# A minibinder for the Arabidopsis protein At2g17695

The surface this binder covers on At2g17695, a UPF0548 protein from Arabidopsis thaliana, has two main parts. One is a helical stretch where hydrophobic side chains give way to lysines, arginines and histidines. The other is the exposed edge of a neighbouring strand. The 63-residue minibinder lays two helices across the first and pairs a short strand with the second.

Target sequence: MVFLSWGRPSSEQQQQVINKTGTFNYDNKYRGVSSRSIAKLKEDSEIDKDGFLINHARVLVGSGRESYEKGKKALQNWKHFGMDWAFVDPATPVETGKKFCICVKEVLPWVMLPLQVVYVDESRKSRKGPAHFGYGSGTLQGHLLAGEEKFSIELDGNGEVWYEITSFSKPAHFLSFLGYPYVKLRQKHFARHSSEAVLKHVNAS

Starting binder: MSKSEKIIRFVKGLYREMAEYLYSEWKEDYKDRVTGKDKRIEYDDDDEEIRNAFESFTKLVKV

Folding the sequences together gives this model.
């Protein structure tokens, strides 16, 4: 089943989707795998054999601890979906087990894509060392794709702040006539606009 | 042509136009990255895969 809306989805429509969706639509052996490094993902032959495409973007958004904290807050408030053709209900907590919708305006109507947060990771080595905040979410029944996606903010050893998107996905619906080529391009398009949204948020205050 | 064939053809045309737009945007993003105009971006170097995917998709959805 596919969840569509002709107008911008309301909170009630999104909640109905969350209530109607089922469990994860990809194999449990891949649960949490989006937390791996991009190098590890690309060398995993099972991911390729199972038909997943990997998507990755890493964008410099600032420097120093203050920029890192702004970027972390941006993720927690869903500002990486700060665009006019996609959104997540900003009241959604970034917490393991939370079901939510990504709402995307596609070629035709809005599509409500159900997901569940699989993990939330945060680390800090020391006051001066690297820091990391990220979460991964997995697709549920009714999503057009099957897979996982990680969004993260990192303060690296050089004091630079990076926004990173890492995902693996494959078509999960009869709309597979969209095909992997379109999906790959759409994912690159999203990554560019998402990165711009995070950059703007980090530098706005 | 049947009603469903017309709808499929129309939808394929829309996806082709969107794919051409997305590819054009991707090419400008890659060009900015390679020329050093935007040093903030560390995208994967999958240019050949993306070009091949676009060429395959446009053949598939040709109207």
């Amino acid at each position: 089943m596919v969840f569509l809306s002709w107008g911008r989805p309301s909170s009630e429509q999104q909640q109905q989707v969350i209530n109607k969706t089922g469990t994860f639509n990809y194999d449990n052996k891949y649960r949490g795998v989006s937390s791996r490094s991009i190098a590890k993902l690309k060398e995993d032959s099972e991911i390729d054999k199972d038909g997943f495409l990997i998507n990755h973007a890493r964008v410099l958004v600032g420097s120093g601890r203050e920029s890192y904290e702004k970027g972390k807050k941006a993720l927690q408030n869903w500002k990486h979906f700060g665009m006019d053709w996609a959104f997540v209900d900003p009241a959604t907590p970034v917490e393991t087990g939370k079901k939510f919708c990504i709402c995307v305006k596609e070629v035709l109507p809005w599509v409500m894509l159900p997901l569940q947060v699989v993990y939330v990771d945060e680390s800090r080595k020391s006051r001066k060392g690297p820091a990391h905040f990220g979460y991964g979410s997995g697709t549920l029944q009714g999503h057009l794709l099957a897979g996982e996606e990680k969004f993260s903010i990192e303060l690296d050893g050089n004091g630079e702040v990076w926004y990173e998107i890492t995902s693996f996905s494959k078509p999960a619906h009869f709309l597979s006539f969209l095909g992997y080529p379109y999906v790959k391009l759409r994912q690159k398009h999203f990554a560019r606009h998402s990165s711009e949204a995070v950059l703007k948020h980090v530098n706005a205050s | 042509m049947s009603k469903s064939e017309k709808i499929i053809r129309f939808v394929k045309g829309l996806y082709r136009e969107m794919a051409e737009y997305l590819y054009s945007e991707w090419k400008e993003d890659y060009k900015d990255r390679v020329t050093g105009k935007d040093k903030r971006i560390e995208y994967d170097d999958d240019d050949e895969e993306i070009r091949n995917a676009f060429e395959s998709f446009t053949k598939l959805v040709k109207v």

All structures and binding outcomes here are computed, not measured. Each step mutates the working design, meaning the best binder so far, and is judged against it.

Step 1. Q: Weaker or stronger: the binder with Ala53→Phe? A: Neither, by prediction, so alanine stays. This position in the binder's second helix rests against the target's Pro181 with either side chain. The larger ring finds no additional steady partner, while elsewhere the salt bridges to the target's Lys184 disappear.

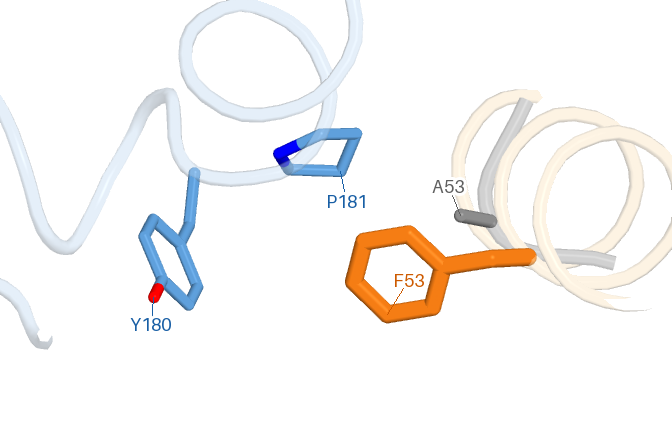
Ala53→Phe beside the target's Tyr180 and Pro181, with the old side chain in gray, the new one in orange and target residues in blue. Each close-up shows one of several predicted models, with close polar atoms joined by dashes; the description keeps to bonds found in a majority of the models.

Step 2. Q: Is Tyr23→Leu expected to enhance or reduce affinity? A: It is expected to reduce it, and is dropped. Tyr23, in the binder's first helix, leans on the target's Leu185. Leucine is shorter and may not fill the same space, but the mutant cannot be placed reliably on the target, so that is a guess.

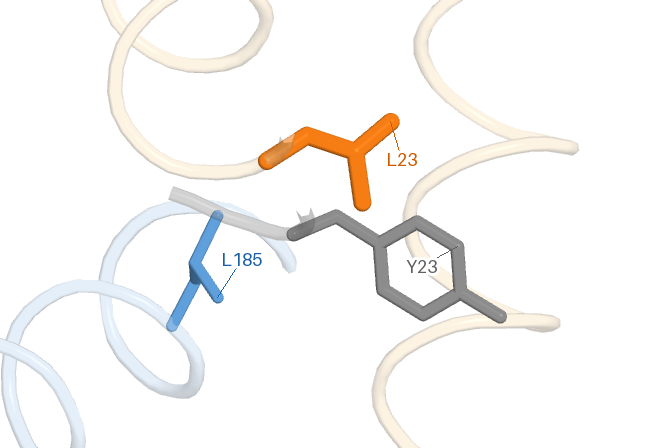
Tyr23→Leu with the target's Leu185.

Step 3. Q: Would Val11→Met count as an affinity-maturing mutation? A: No, predicted affinity stays flat, and valine remains. This first-helix position has no stable contact as valine, and methionine only grazes the target's Leu175. Elsewhere, the binder's Tyr15 gains hydrogen bonds to the target backbone while its Asp44 loses a salt bridge, changes that may offset each other.

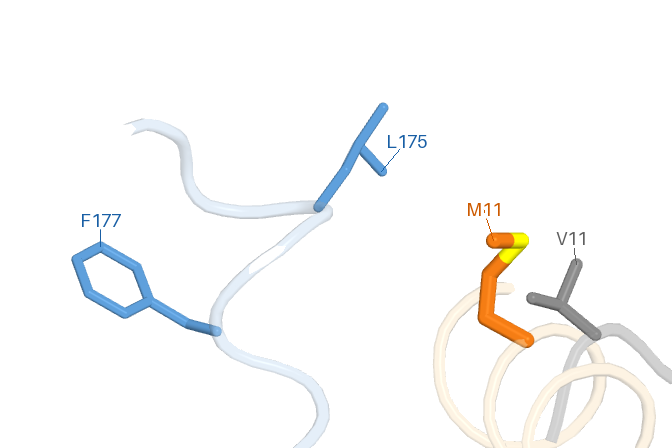
Val11→Met with the target's Leu175 and Phe177.

Step 4. Q: Would the Ile50→Glu variant be preferred over the working design? A: No, the working design probably binds better in the prediction, and it stands. From the second helix, Ile50 lies against the target's Lys184 and Lys188. Lysines have charged tips but long hydrocarbon stems, and this position may need to cover the stems. The mutant's placement is too uncertain to confirm that.

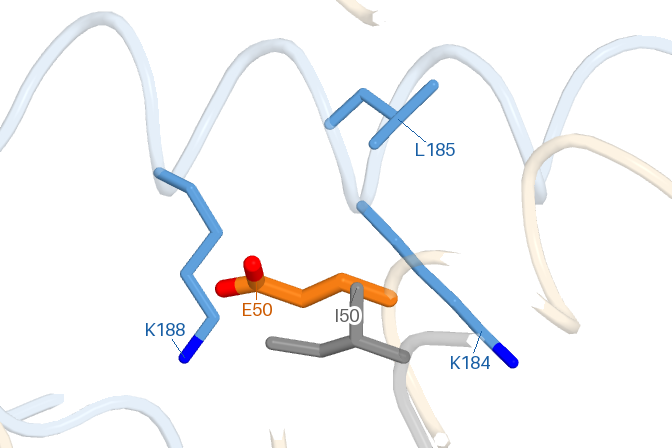
Ile50→Glu with the target's Lys184, Leu185 and Lys188.

Step 5. Q: What does Glu49→Thr do to the interaction? A: It is predicted to tighten it greatly, and joins the working design. Glu49, in the second helix, forms a salt bridge with the target's Lys184, which threonine merely brushes. The binder's Asp45 takes over that lysine from Glu49 and Asp46, while its Asp44 and Glu25 gain salt bridges to the target's Lys188 and Arg192, respectively. The benefit may come from this rearrangement, since threonine's own contact does not explain it.

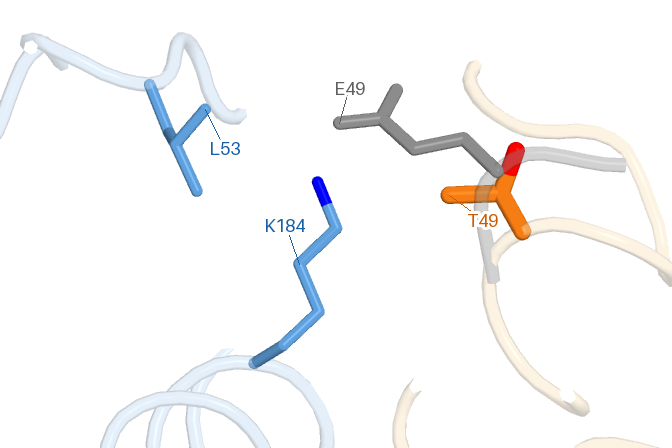
Glu49→Thr with the target's Leu53 and Lys184.

Step 6. Q: True or false: with Tyr43→Met, the binder no longer binds as well as the working design? A: False; it is predicted to bind better, and methionine is kept. In the working design, Tyr43 on the binder's strand has no steady partner. Flexible methionine settles against the target's Ala57 and Ala191, apparently suiting the space between strand and helix. Next door, the binder's Asp44 gains a backbone hydrogen bond with the target's His56, although nearby salt bridges are lost.

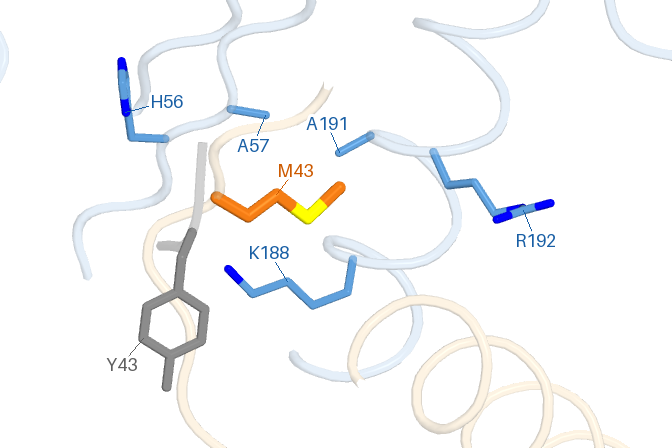
Tyr43→Met with the target's His56, Ala57, Lys188, Ala191 and Arg192.

Step 7. Q: Is the binder weaker or stronger with Glu42→Tyr? A: Neither, as modelled, so glutamate stays. Both residues make the strand's backbone hydrogen bond to the target's Arg58. Tyrosine gives up the salt bridge to that arginine and lies against the target's Trp162 instead, which looks like an even trade.

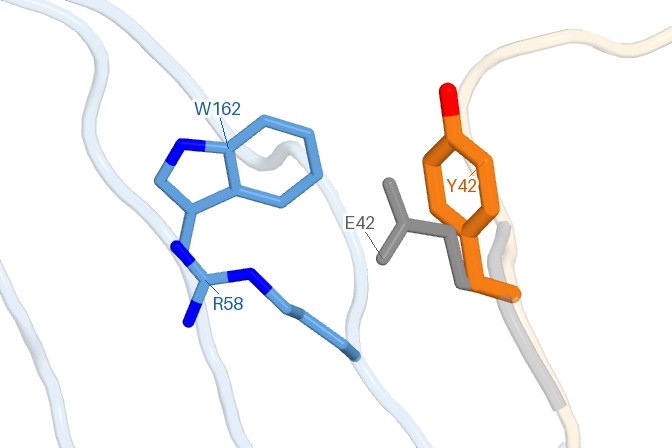
Glu42→Tyr with the target's Arg58 and Trp162.

Step 8. Q: Should we expect Asp44→Lys to enhance affinity or reduce it? A: It is expected to reduce it sharply, and is rejected. Asp44, in the loop after the binder's strand, forms a salt bridge with the target's Lys42 and hydrogen-bonds through its backbone to the target's His56 and Lys188. The mutant has no dependable bound arrangement. Repulsion is a plausible cause, since the mutation puts a positive charge near target lysines.

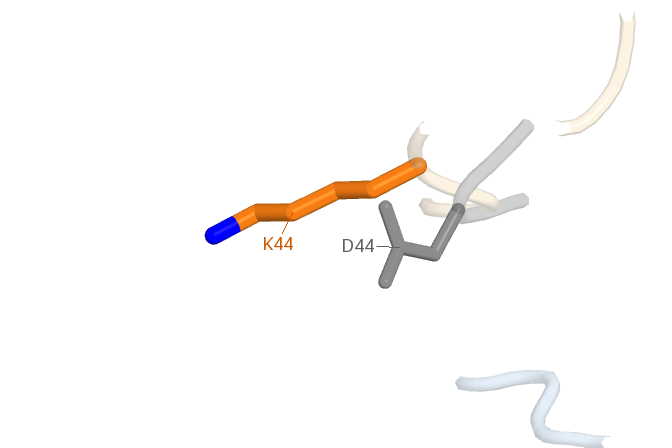
Asp44→Lys, with the old binder laid onto the new pose and no target residue close enough to draw.

Step 9. Q: Would Tyr21→Met + Ile50→Met mature affinity? A: Yes, predicted affinity rises slightly, and both mutations carry forward. In the first helix, Met21 only skims the target's His189, where tyrosine made fuller contact. Met50 keeps its contact with the target's Lys188 and adds Leu185. That hydrophobic contact could help, but the two mutations' effects cannot be separated.

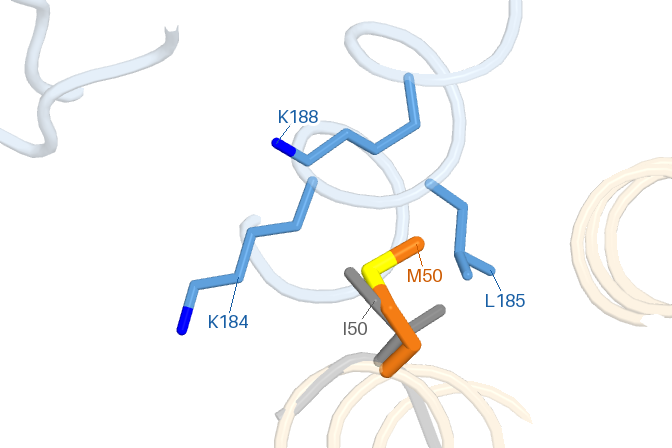
Ile50→Met with the target's Lys184, Leu185 and Lys188.

Step 10. Q: Would Glu42→Gln be preferred over the working design for engaging the target? A: No, the working design is predicted to bind far better and is retained. Neutral glutamine cannot form glutamate's salt bridge with the target's Arg58, and no trustworthy complex emerges. Yet tyrosine loses that bridge harmlessly in step 7, so the contacts do not explain a drop this large.

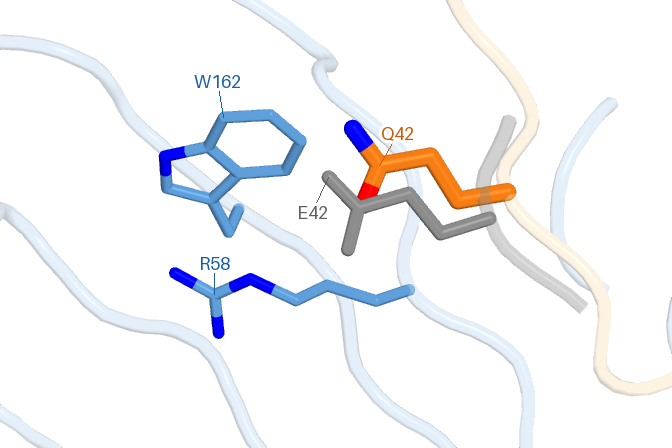
Glu42→Gln with the target's Arg58 and Trp162.

Step 11. Q: What does Thr49→Glu do to the interaction? A: Nothing notable; the computed interaction holds, and threonine stays. Neither residue now touches the target consistently. Reversing step 5 at no clear cost suggests that threonine's advantage depends on its surroundings, which have since changed at binder positions 21, 43 and 50.

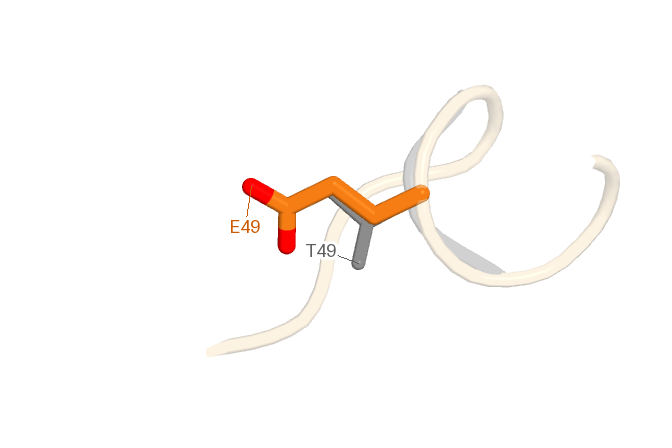
Thr49→Glu, with no target residue near enough to draw.

Step 12. Q: True or false: with Tyr15→Phe + Asp29→Ser + Ile41→Leu + Glu42→Gln, the binder falls short of the working design? A: False; predicted binding is slightly better, and all four are adopted. In the first helix, Phe15 keeps contact with the target's Val107 and Tyr182, while Ser29 gives up a salt bridge to its Arg192. On the strand, Leu41 still meets the target's Val59, and Gln42 holds the backbone bond to its Arg58, exchanging the salt bridge for contact with its Trp162. Glutamine, so costly alone, is tolerated in this company, though no single mutation can take the credit.

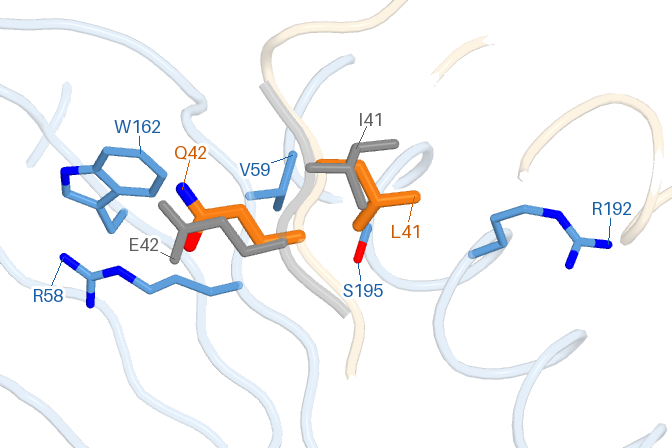
Ile41→Leu + Glu42→Gln with the target's Arg58, Val59, Trp162, Arg192 and Ser195.

Step 13. Q: Is Leu22→Tyr expected to be affinity-enhancing or affinity-reducing? A: It is expected to be neither, so leucine remains. Both side chains reach from the first helix to nestle among the target's Tyr182, Leu185, Arg186 and His189. Tyrosine adds a hydrogen bond to the target's Glu106, but neighbouring contacts shift, and a new hydrogen bond often does little more than replace one with water.

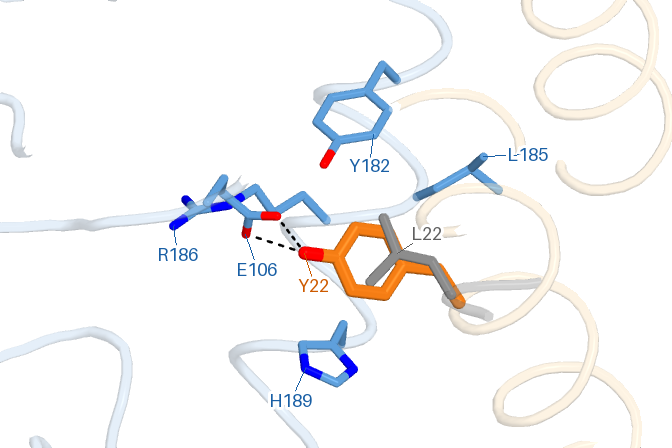
Leu22→Tyr with the target's Glu106, Tyr182, Leu185, Arg186 and His189.

Step 14. Q: Would the Met50→Glu variant be preferred over the working design? A: No, its predicted binding is far weaker, and methionine stays. Met50 covers the target's Leu185 and Lys188, whereas the mutant cannot be positioned with confidence. Together with step 4, this suggests that the site needs nonpolar packing despite the positive charges nearby.

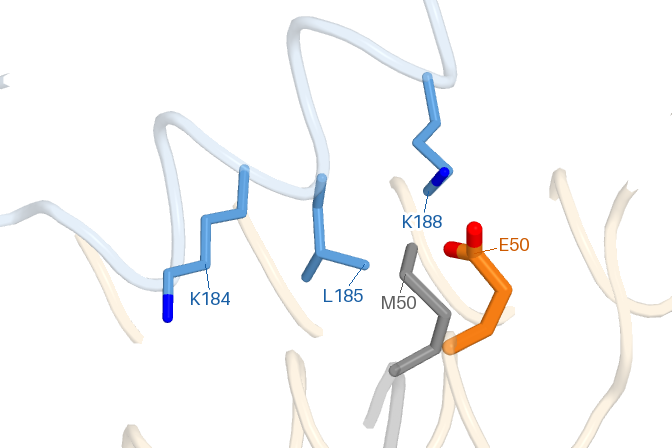
Met50→Glu with the target's Lys184, Leu185 and Lys188.

The best design overall comes from step 12. It carries Tyr15→Phe + Tyr21→Met + Asp29→Ser + Ile41→Leu + Glu42→Gln + Tyr43→Met + Glu49→Thr + Ile50→Met, has a confidently modelled interface, and is predicted to bind far better than the start.

Final binder: MSKSEKIIRFVKGLFREMAEMLYSEWKESYKDRVTGKDKRLQMDDDDETMRNAFESFTKLVKV

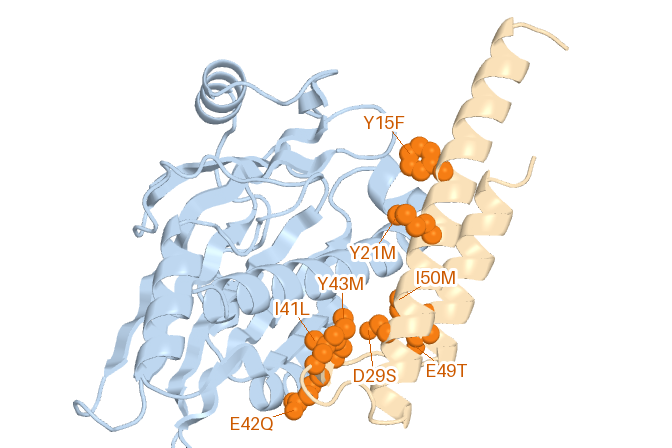
The final complex, with the target in pale blue, the binder in pale orange and side chains that differ from the start as orange spheres.

So what does this target want? The predictions favor nonpolar cover for its Val107, Pro181, Tyr182 and Leu185, supplied by the binder's Leu14, Phe15, Met18, Leu22, Met50, Ala53, Phe54 and Phe57. Extra aromatic bulk at binder positions 22 and 53 brings no clear gain.

They also favor backbone pairing between binder positions 40, 42 and 44 and the target's Leu60, Arg58 and His56, with an aliphatic side chain at binder position 41 and methionine over tyrosine at 43. Acids suit particular spots: the binder's Asp44 pairs with the target's Lys42 and Lys188, and its Glu25 with the target's Arg192.

On the binder, the predictions argue against lysine at 44, glutamate at 50 and leucine in place of Tyr23. Positions 42 and 49 depend on context, so reassess them whenever the surrounding design changes.